# Minibinder variants against the addiction module toxin RelE

The target was the addiction module toxin RelE from Paenibacillaceae.

Target sequence: MAKTVKSKYLSENEQKTIRRWIPIMIKQKSRTEEQKENRAKTFLKLRYKILGSGKTRIVYDLKNGYVLKIAISRRGLRSNQREYDIYTRCSRRMRRYLCPVMEHGHGWIIMKKLKRRAVLSDKDEMTLSKIRNRFLKEKIVARSLREKNLARYKKRFVVIDYGSFRFINQYAEEA

Starting binder: DEDFTPDERRAIRLAVAIVRRRHPAAFGPGIQRSIRAAARKLISEGAGVAIATQVAVEDVELEIADRMN

This is the structural model for those sequences.
Amino acid sequence: MAKTVKSKYLSENEQKTIRRWIPIMIKQKSRTEEQKENRAKTFLKLRYKILGSGKTRIVYDLKNGYVLKIAISRRGLRSNQREYDIYTRCSRRMRRYLCPVMEHGHGWIIMKKLKRRAVLSDKDEMTLSKIRNRFLKEKIVARSLREKNLARYKKRFVVIDYGSFRFINQYAEEA
Amino acid sequence: DEDFTPDERRAIRLAVAIVRRRHPAAFGPGIQRSIRAAARKLISEGAGVAIATQVAVEDVELEIADRMN
Repeated sequence: MAKTVKSKYLSENEQKTIRRWIPIMIKQKSRTEEQKENRAKTFLKLRYKILGSGKTRIVYDLKNGYVLKIAISRRGLRSNQREYDIYTRCSRRMRRYLCPVMEHGHGWIIMKKLKRRAVLSDKDEMTLSKIRNRFLKEKIVARSLREKNLARYKKRFVVIDYGSFRFINQYAEEA
Repeated sequence: DEDFTPDERRAIRLAVAIVRRRHPAAFGPGIQRSIRAAARKLISEGAGVAIATQVAVEDVELEIADRMN
């Protein structure tokens, strides 16, 4: 098991706990979302307050201005990887629309905590469409741009969950 | 089928062909419904046929992998 860099946000023990959780999570079968979430909470027993959970990840408040997202499904692992890959590979211009990724490890990702949730109205759809088009020009498919995945920073939208975004690849060009 | 736009139908047809070829044992009505839902959603959000095909296939391949566990 290759682990070479200490985290700025997680203790060595916390990282070990998450690392041990991942094989357990991968082997769970035929469980509801609620069962997966409860099993993760019981195993992890992290000292942080839970801000929320969804189908794929649990989100903890590190209380220092950052959040910790831990995968609770295979999709959660992929979401963490995509957030890291998209944030680090996209242009500086597009990062303005993305919640910053601070650190990424096995089963977890650290992102900035944005306090101000978006409240969408019908007029916002034009703005969201423009954002989708801007990502597309940079070969990124933006998905699920809805209230729960958006925050406001000053006057702009910032995506706080972009685990469903996709890079365009050569396969799509052939189709 | 009757309610799909031409672009949706094309993306669905392409994605179905790919998934059936790659995953003949898993291919069936449930997988077909997943392809249709994903492709329609992507087309409605402004994706082109090629992108909708790619993402629909990827979504379904993840679904297939999840069922095998």

Nothing was measured in the lab, and every structure and outcome below is a computed prediction.

## Helix 3 and the binder's periphery

Trial 1 changed binder Val55 to Gln and Asp59 to Ser, both in helix 3. Val55 had rested against target Arg143 and Arg166, and Asp59 had formed salt bridges with both. Predicted binding dropped sharply relative to the starting design, which remained the running best. No reliable bound structure emerged. Lost nonpolar contact and lost charge pairing were both plausible causes.

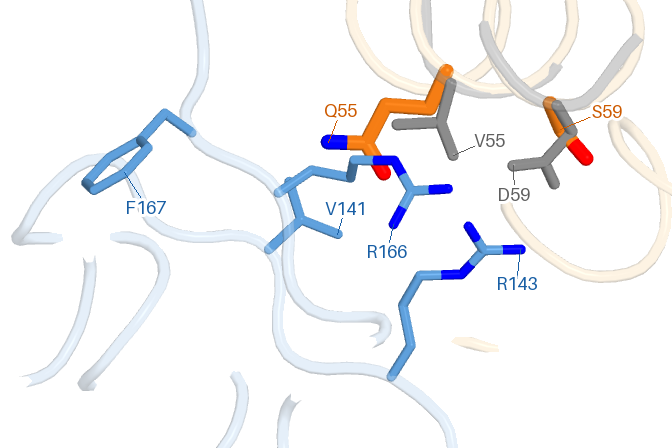
Val55 to Gln and Asp59 to Ser, overlaid on the earlier pose near target Arg143 and Arg166, with old side chains gray, new ones orange and target residues blue. Throughout, dashed lines are the polar contacts of just the one model drawn; the text goes by what most predictions agree on, which may be fewer bonds.

Trial 2 changed binder Ile31 to Arg in helix 2 and Asn69 to Ala at the C-terminus. Ile31 had made no consistent contact, and Asn69 had only grazed target Lys29 and Arg74. The variant was predicted to bind about as well as the running best and was not kept. Arg31 stayed off the target and Ala69 still grazed its Arg74, suggesting that both positions were peripheral, although some contacts shifted elsewhere.

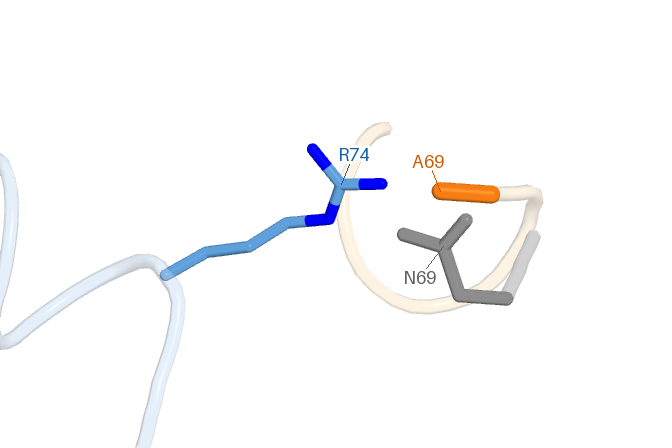
Asn69 to Ala beside target Arg74.

Trial 3 changed binder Pro29 to Ser in helix 2 and Gln54 to Asn in helix 3. Pro29 had no lasting contact, whereas Gln54 had hydrogen-bonded to the backbone of target Phe167 and Asn169 and leaned on target Tyr171 and Ala172. The prediction made this pair a heavy loss for binding, with no dependable placement on the target. Asn keeps the amide but is one carbon shorter, so it may have fallen short of the backbone, though Ser29 could have contributed.

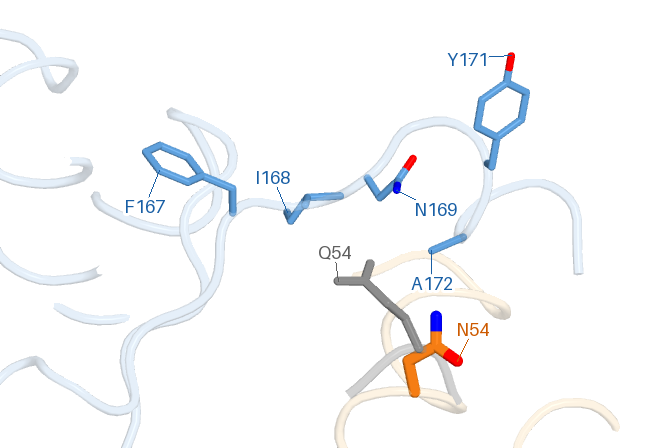
Gln54 to Asn near target Phe167, Asn169 and Tyr171.

Trial 4 changed binder Ile18 to Leu in helix 1 and Asp66 to Leu in helix 3. Ile18 had packed against target Tyr171, and Asp66 had brushed target Arg74 and Arg75. Built into the running best, the substitutions greatly loosened predicted binding and left the pose uncertain. Either reshaping the tyrosine contact or removing an acid near two arginines could have been responsible.

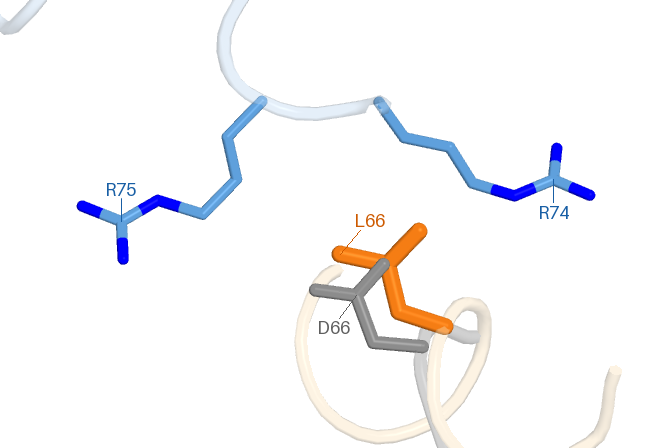
Asp66 to Leu, overlaid on the earlier pose near target Arg74 and Arg75.

Trial 5 changed only binder Val55 to Gln, at its contact with target Arg143 and Arg166. Modelled binding fell steeply, and no convincing complex formed. This substitution was therefore enough to cause a loss like that in trial 1. A longer, polar side chain probably fitted poorly where valine had sat against the arginines.

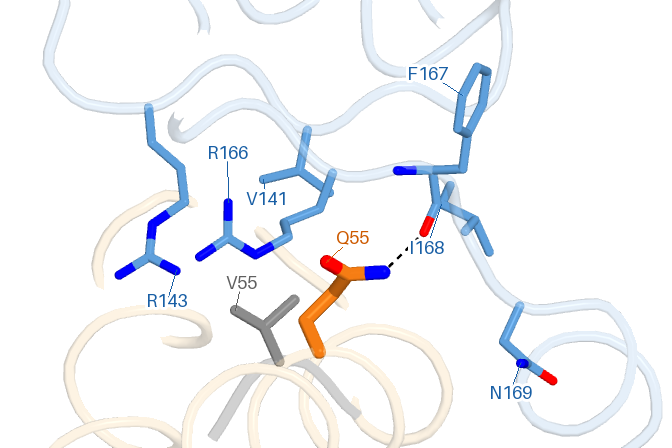
Val55 to Gln among target Val141, Arg143 and Arg166.

## The arginine patch and the neighbouring target loop

Trial 6 changed binder Asp59 to Glu and Leu62 to Asp in helix 3. Asp59 had paired with target Arg143 and Arg166, and Leu62 had lain against target Arg78. This variant was predicted to bind more tightly and became the running best.

Asp62 formed salt bridges with target Arg78, Arg82 and Arg166. Glu59 kept the bridge to target Arg143, and binder Glu45 gained one to the same residue. An acid plausibly suited this positive cluster better than leucine had, but the trial did not separate the two substitutions.

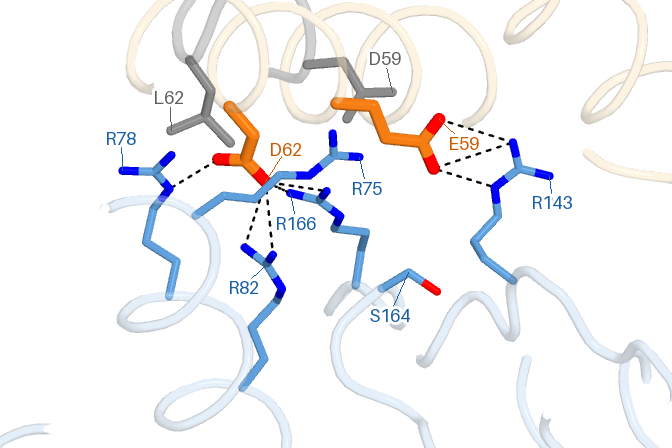
Leu62 to Asp and Asp59 to Glu facing target Arg78, Arg82, Arg143 and Arg166.

Trial 7 changed binder Gln54 to Tyr, replacing the amide bonded to the backbone of target Phe167 and Asn169. It counted as a loss for predicted binding and was dropped. Tyr54 held no stable contact with the target. A bulky ring apparently could not reproduce glutamine's hydrogen bonds, and together with trial 3 this suggested that both reach and shape mattered.

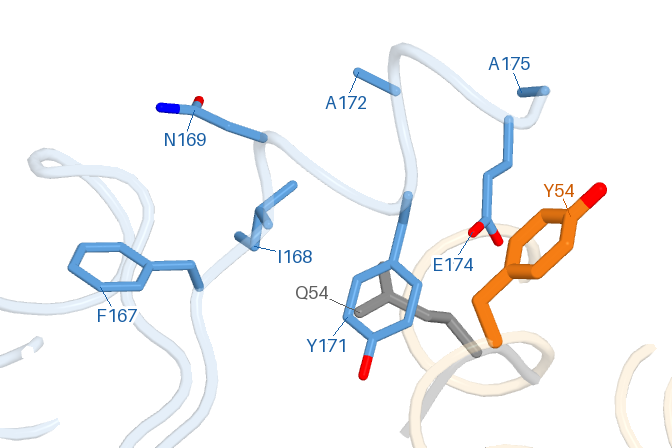
Gln54 to Tyr near target Phe167, Ile168 and Asn169.

Trial 8 changed binder Asp7 to Glu in helix 1 and Glu59 back to Asp. Asp7 had no regular target partner, while Glu59 had bridged to target Arg143. Introduced into the running best, the pair weakened predicted binding. Asp59 bridged to both target Arg143 and Arg166, but binder Glu45 lost its salt bridge. The longer Glu59 may have let the two acids share target Arg143 more easily, although an effect of Glu7 was not excluded.

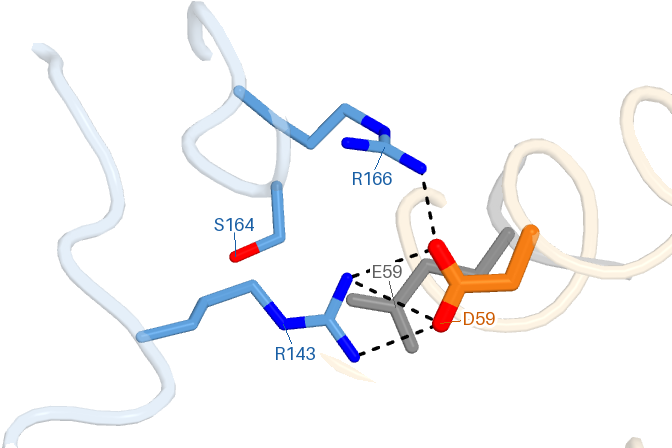
Glu59 to Asp beside target Arg143 and Arg166.

Trial 9 changed binder Glu59 to Gln, at the same salt bridge to target Arg143. Computed binding dropped a long way, and the binder could not be placed reliably. Gln is nearly the same size as Glu but neutral, so negative charge was very likely what this position needed.

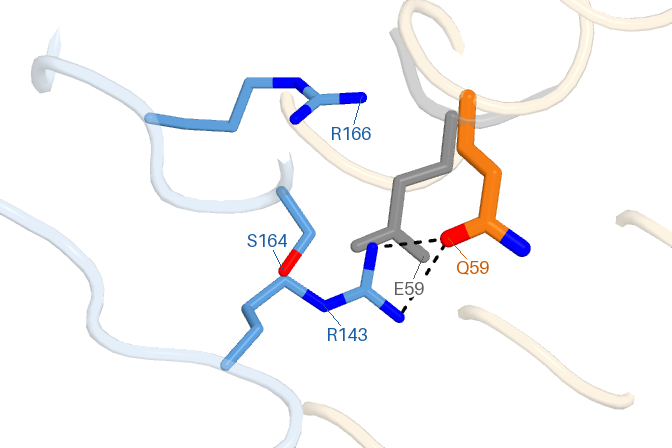
Glu59 to Gln near target Arg143, Ser164 and Arg166.

## Helix 2, the connecting loop and the acidic face

Trial 10 changed binder Ala47 to Phe, in the loop between helices 2 and 3, and Ala50 to Pro, early in helix 3. Ala47 had lacked a persistent contact, and Ala50 had just reached target Ala172. The variant bound more tightly in the prediction, and both substitutions entered the running best.

Phe47 settled against target Arg132, Leu136 and Val141, while Pro50 met target Ala172 and Ala175. Binder Glu45 added hydrogen bonds to target Arg132 and Ser144. The aromatic ring probably covered a partly nonpolar surface beyond alanine's reach, and proline is often tolerated in a helix's first turn.

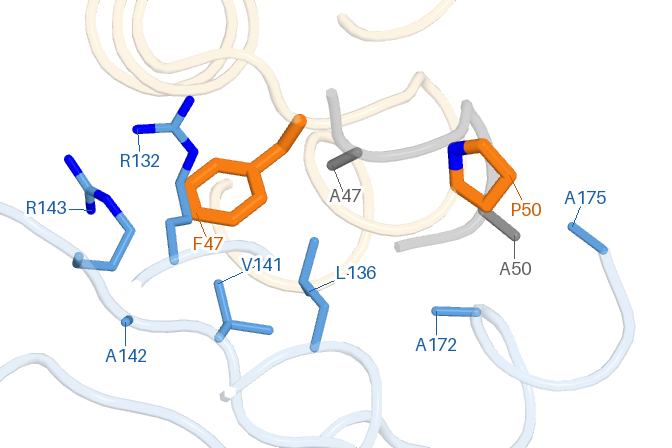
Ala47 to Phe and Ala50 to Pro with target Arg132, Leu136, Val141, Ala172 and Ala175.

Trial 11 changed binder Leu14 to Tyr in helix 1 and Glu58 to Ile in helix 3. Leu14 had lightly touched target Tyr171, and Glu58 had formed a salt bridge with target Arg166. The pair was a major setback for predicted binding and gave no trustworthy pose. Isoleucine cannot form that salt bridge, which was one likely cause, and crowding by the larger Tyr14 was another possibility.

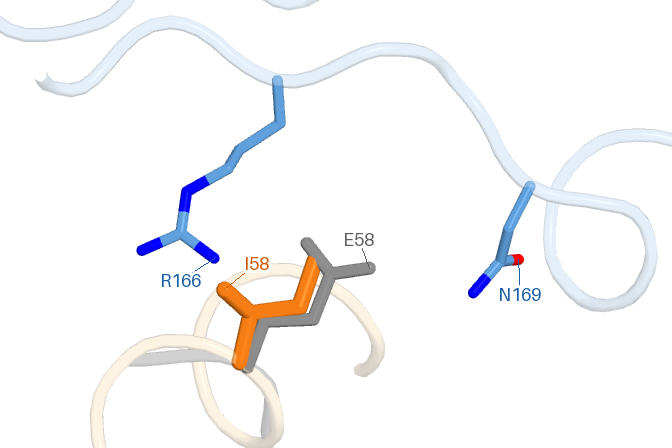
Glu58 to Ile, overlaid on the earlier pose near target Arg166 and Asn169.

Trial 12 changed binder Glu45 to Trp in helix 2 and Asp62 to Trp in helix 3. Glu45 had bonded to target Arg132, Arg143 and Ser144, and Asp62 had bridged to target Arg78, Arg82 and Arg166. Placed in the running best, the tryptophans severely weakened modelled binding, leaving no well-defined complex. Bulky neutral rings presumably disrupted one or both polar networks.

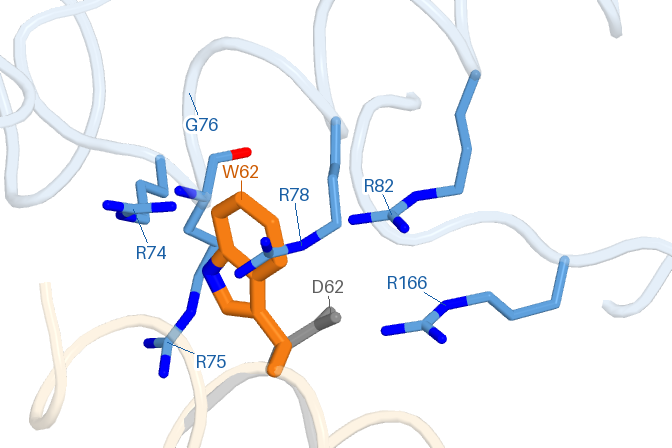
Asp62 to Trp, overlaid on the earlier pose near target Arg78, Arg82 and Arg166.

Trial 13 changed binder Leu42 to Ala in helix 2 and Glu58 to Asp. Leu42 had rested on target Arg143, and Glu58 had paired with target Arg166. Predicted binding fell. Asp58 kept the salt bridge, but Ala42 lost touch with the target, and binder Ile51 and Val55 gave up some of their earlier contacts. Shortening either side chain could have loosened the fit.

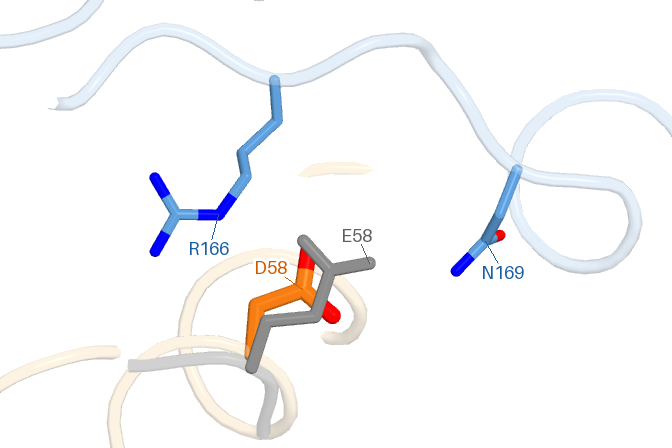
Glu58 to Asp beside target Arg166 and Asn169.

Trial 14 changed binder Leu42 to Val alone, at its contact with target Arg143. The variant was predicted to bind more tightly and became the running best. Val42 kept that contact. Elsewhere, binder Phe47 reached target Ala142 and binder Glu59 gained a salt bridge to target Arg166, while binder Ile51 and Val55 lost some packing. Valine may have been compact enough to let its neighbours settle while still reaching the arginine, as alanine had not.

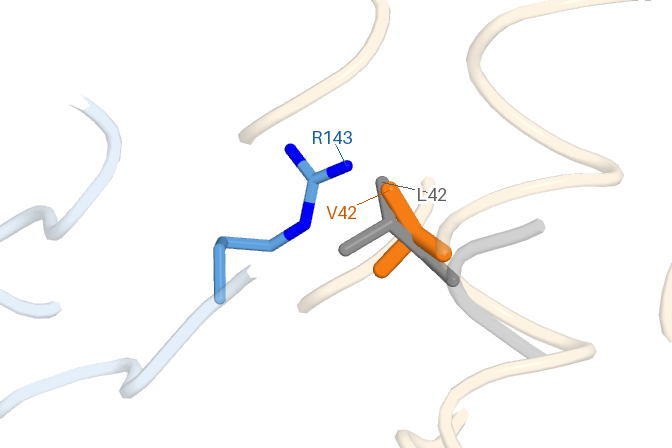
Leu42 to Val beside target Arg143.

## The interface centre and the target's C-terminal helix

Trial 15 changed binder Ile18 to Arg and Glu59 to Asp. Ile18 had lain against target Tyr171, and Glu59 had bridged to target Arg143 and Arg166. The pair came out as a loss for predicted binding. Asp59 kept both bridges, but binder Arg18 and Thr53 no longer packed against the tyrosine. The lost packing may have mattered, as may the shorter acid, which also appeared in trial 8.

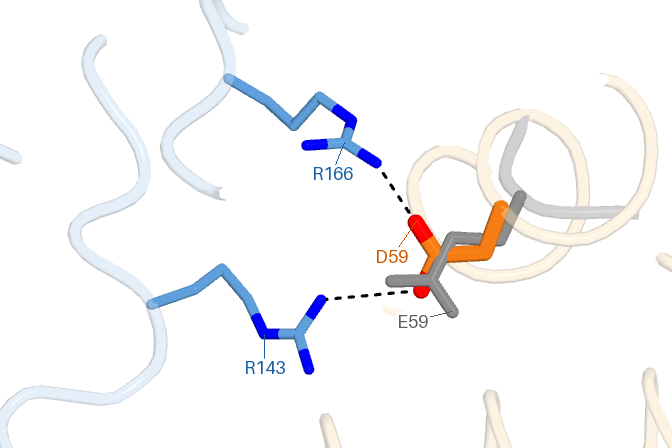
Glu59 to Asp with target Arg143 and Arg166.

Trial 16 changed binder Val55 to Ala and Glu58 to Tyr. Val55 had touched target Arg143, and Glu58 had paired with target Arg166. Engineered into the running best, the substitutions greatly loosened predicted binding. Ala55 lost contact, and Tyr58 lay against target Arg166 and Ile168 without a salt bridge. Binder Pro50 lost its packing, and binder Gln54 its hydrogen bond to target Phe167. The ring's new contacts apparently could not make up for these losses.

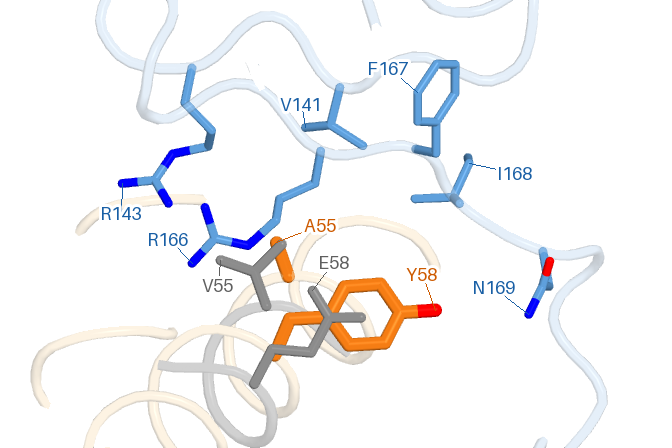
Glu58 to Tyr and Val55 to Ala near target Arg143, Arg166 and Ile168.

Trial 17 changed binder Pro50 to Ile, where proline had sat against target Ala172 and Ala175. Modelled binding dropped. Ile50 lost both contacts and only skimmed target Tyr171, suggesting that a larger, branched side chain fitted this spot poorly.

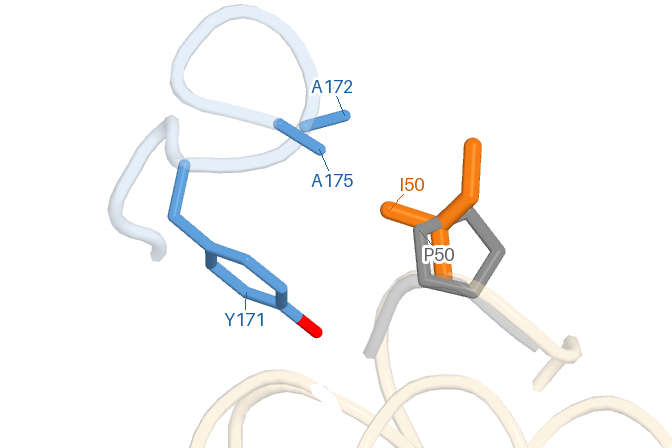
Pro50 to Ile near target Tyr171, Ala172 and Ala175.

Trial 18 changed binder Pro50 back to Ala, opposite the same two target alanines. The variant was predicted to bind much like the running best, so Pro50 stayed. Ala50 still packed against target Ala172, and a small side chain seemed sufficient. This pointed to Phe47 as the main source of the gain in trial 10.

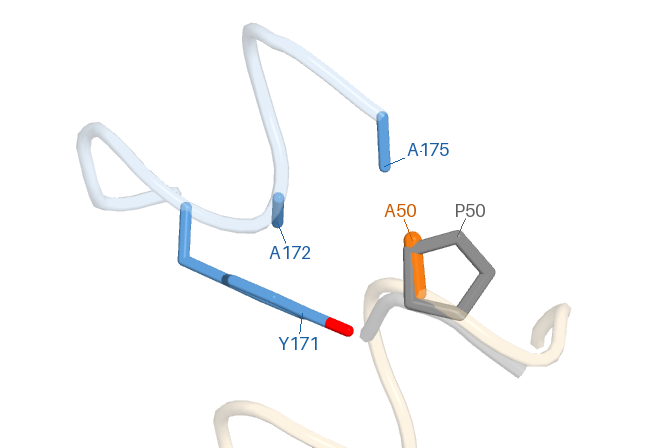
Pro50 to Ala near target Tyr171, Ala172 and Ala175.

## The whole interface

The overall best design came from trial 14 and was predicted to bind far better than the starting binder. It carried Leu42 to Val, Ala47 to Phe, Ala50 to Pro, Asp59 to Glu and Leu62 to Asp.

Final binder: DEDFTPDERRAIRLAVAIVRRRHPAAFGPGIQRSIRAAARKVISEGFGVPIATQVAVEEVEDEIADRMN

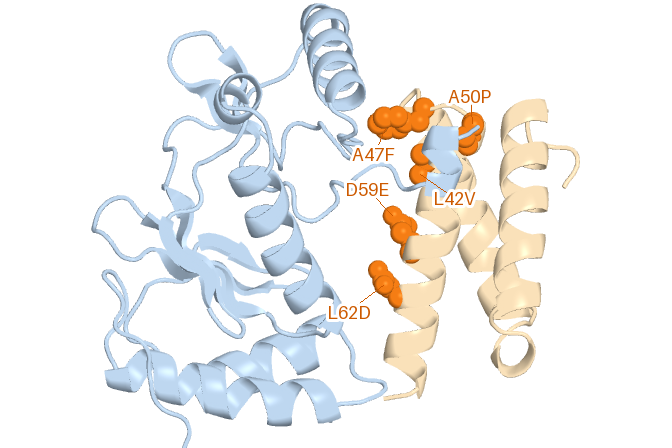
The final complex, with the target pale blue, the binder pale orange and side chains that differ from the start shown as orange spheres.

The predictions favored an acidic binder face against the target's arginines: Glu45 and Glu59 at target Arg143, Glu58 and Glu59 at target Arg166, and Asp62 and Asp66 around target Arg78 and Arg82. The case for charge was cleanest at binder position 59, where Glu also appeared preferable to Asp. The other acids were changed only alongside a second substitution.

Around those charges, the predictions favored closely fitted binder side chains: Gln54 for hydrogen bonds to the target backbone, compact nonpolar valines at 42 and 55, Phe47 over target Val141, Pro or Ala at 50 and, less certainly, Ile18 against target Tyr171. They disfavored replacing interface acids with neutral or bulky residues, shortening Gln54 or making it aromatic, and placing Gln at 55 or Ile at 50.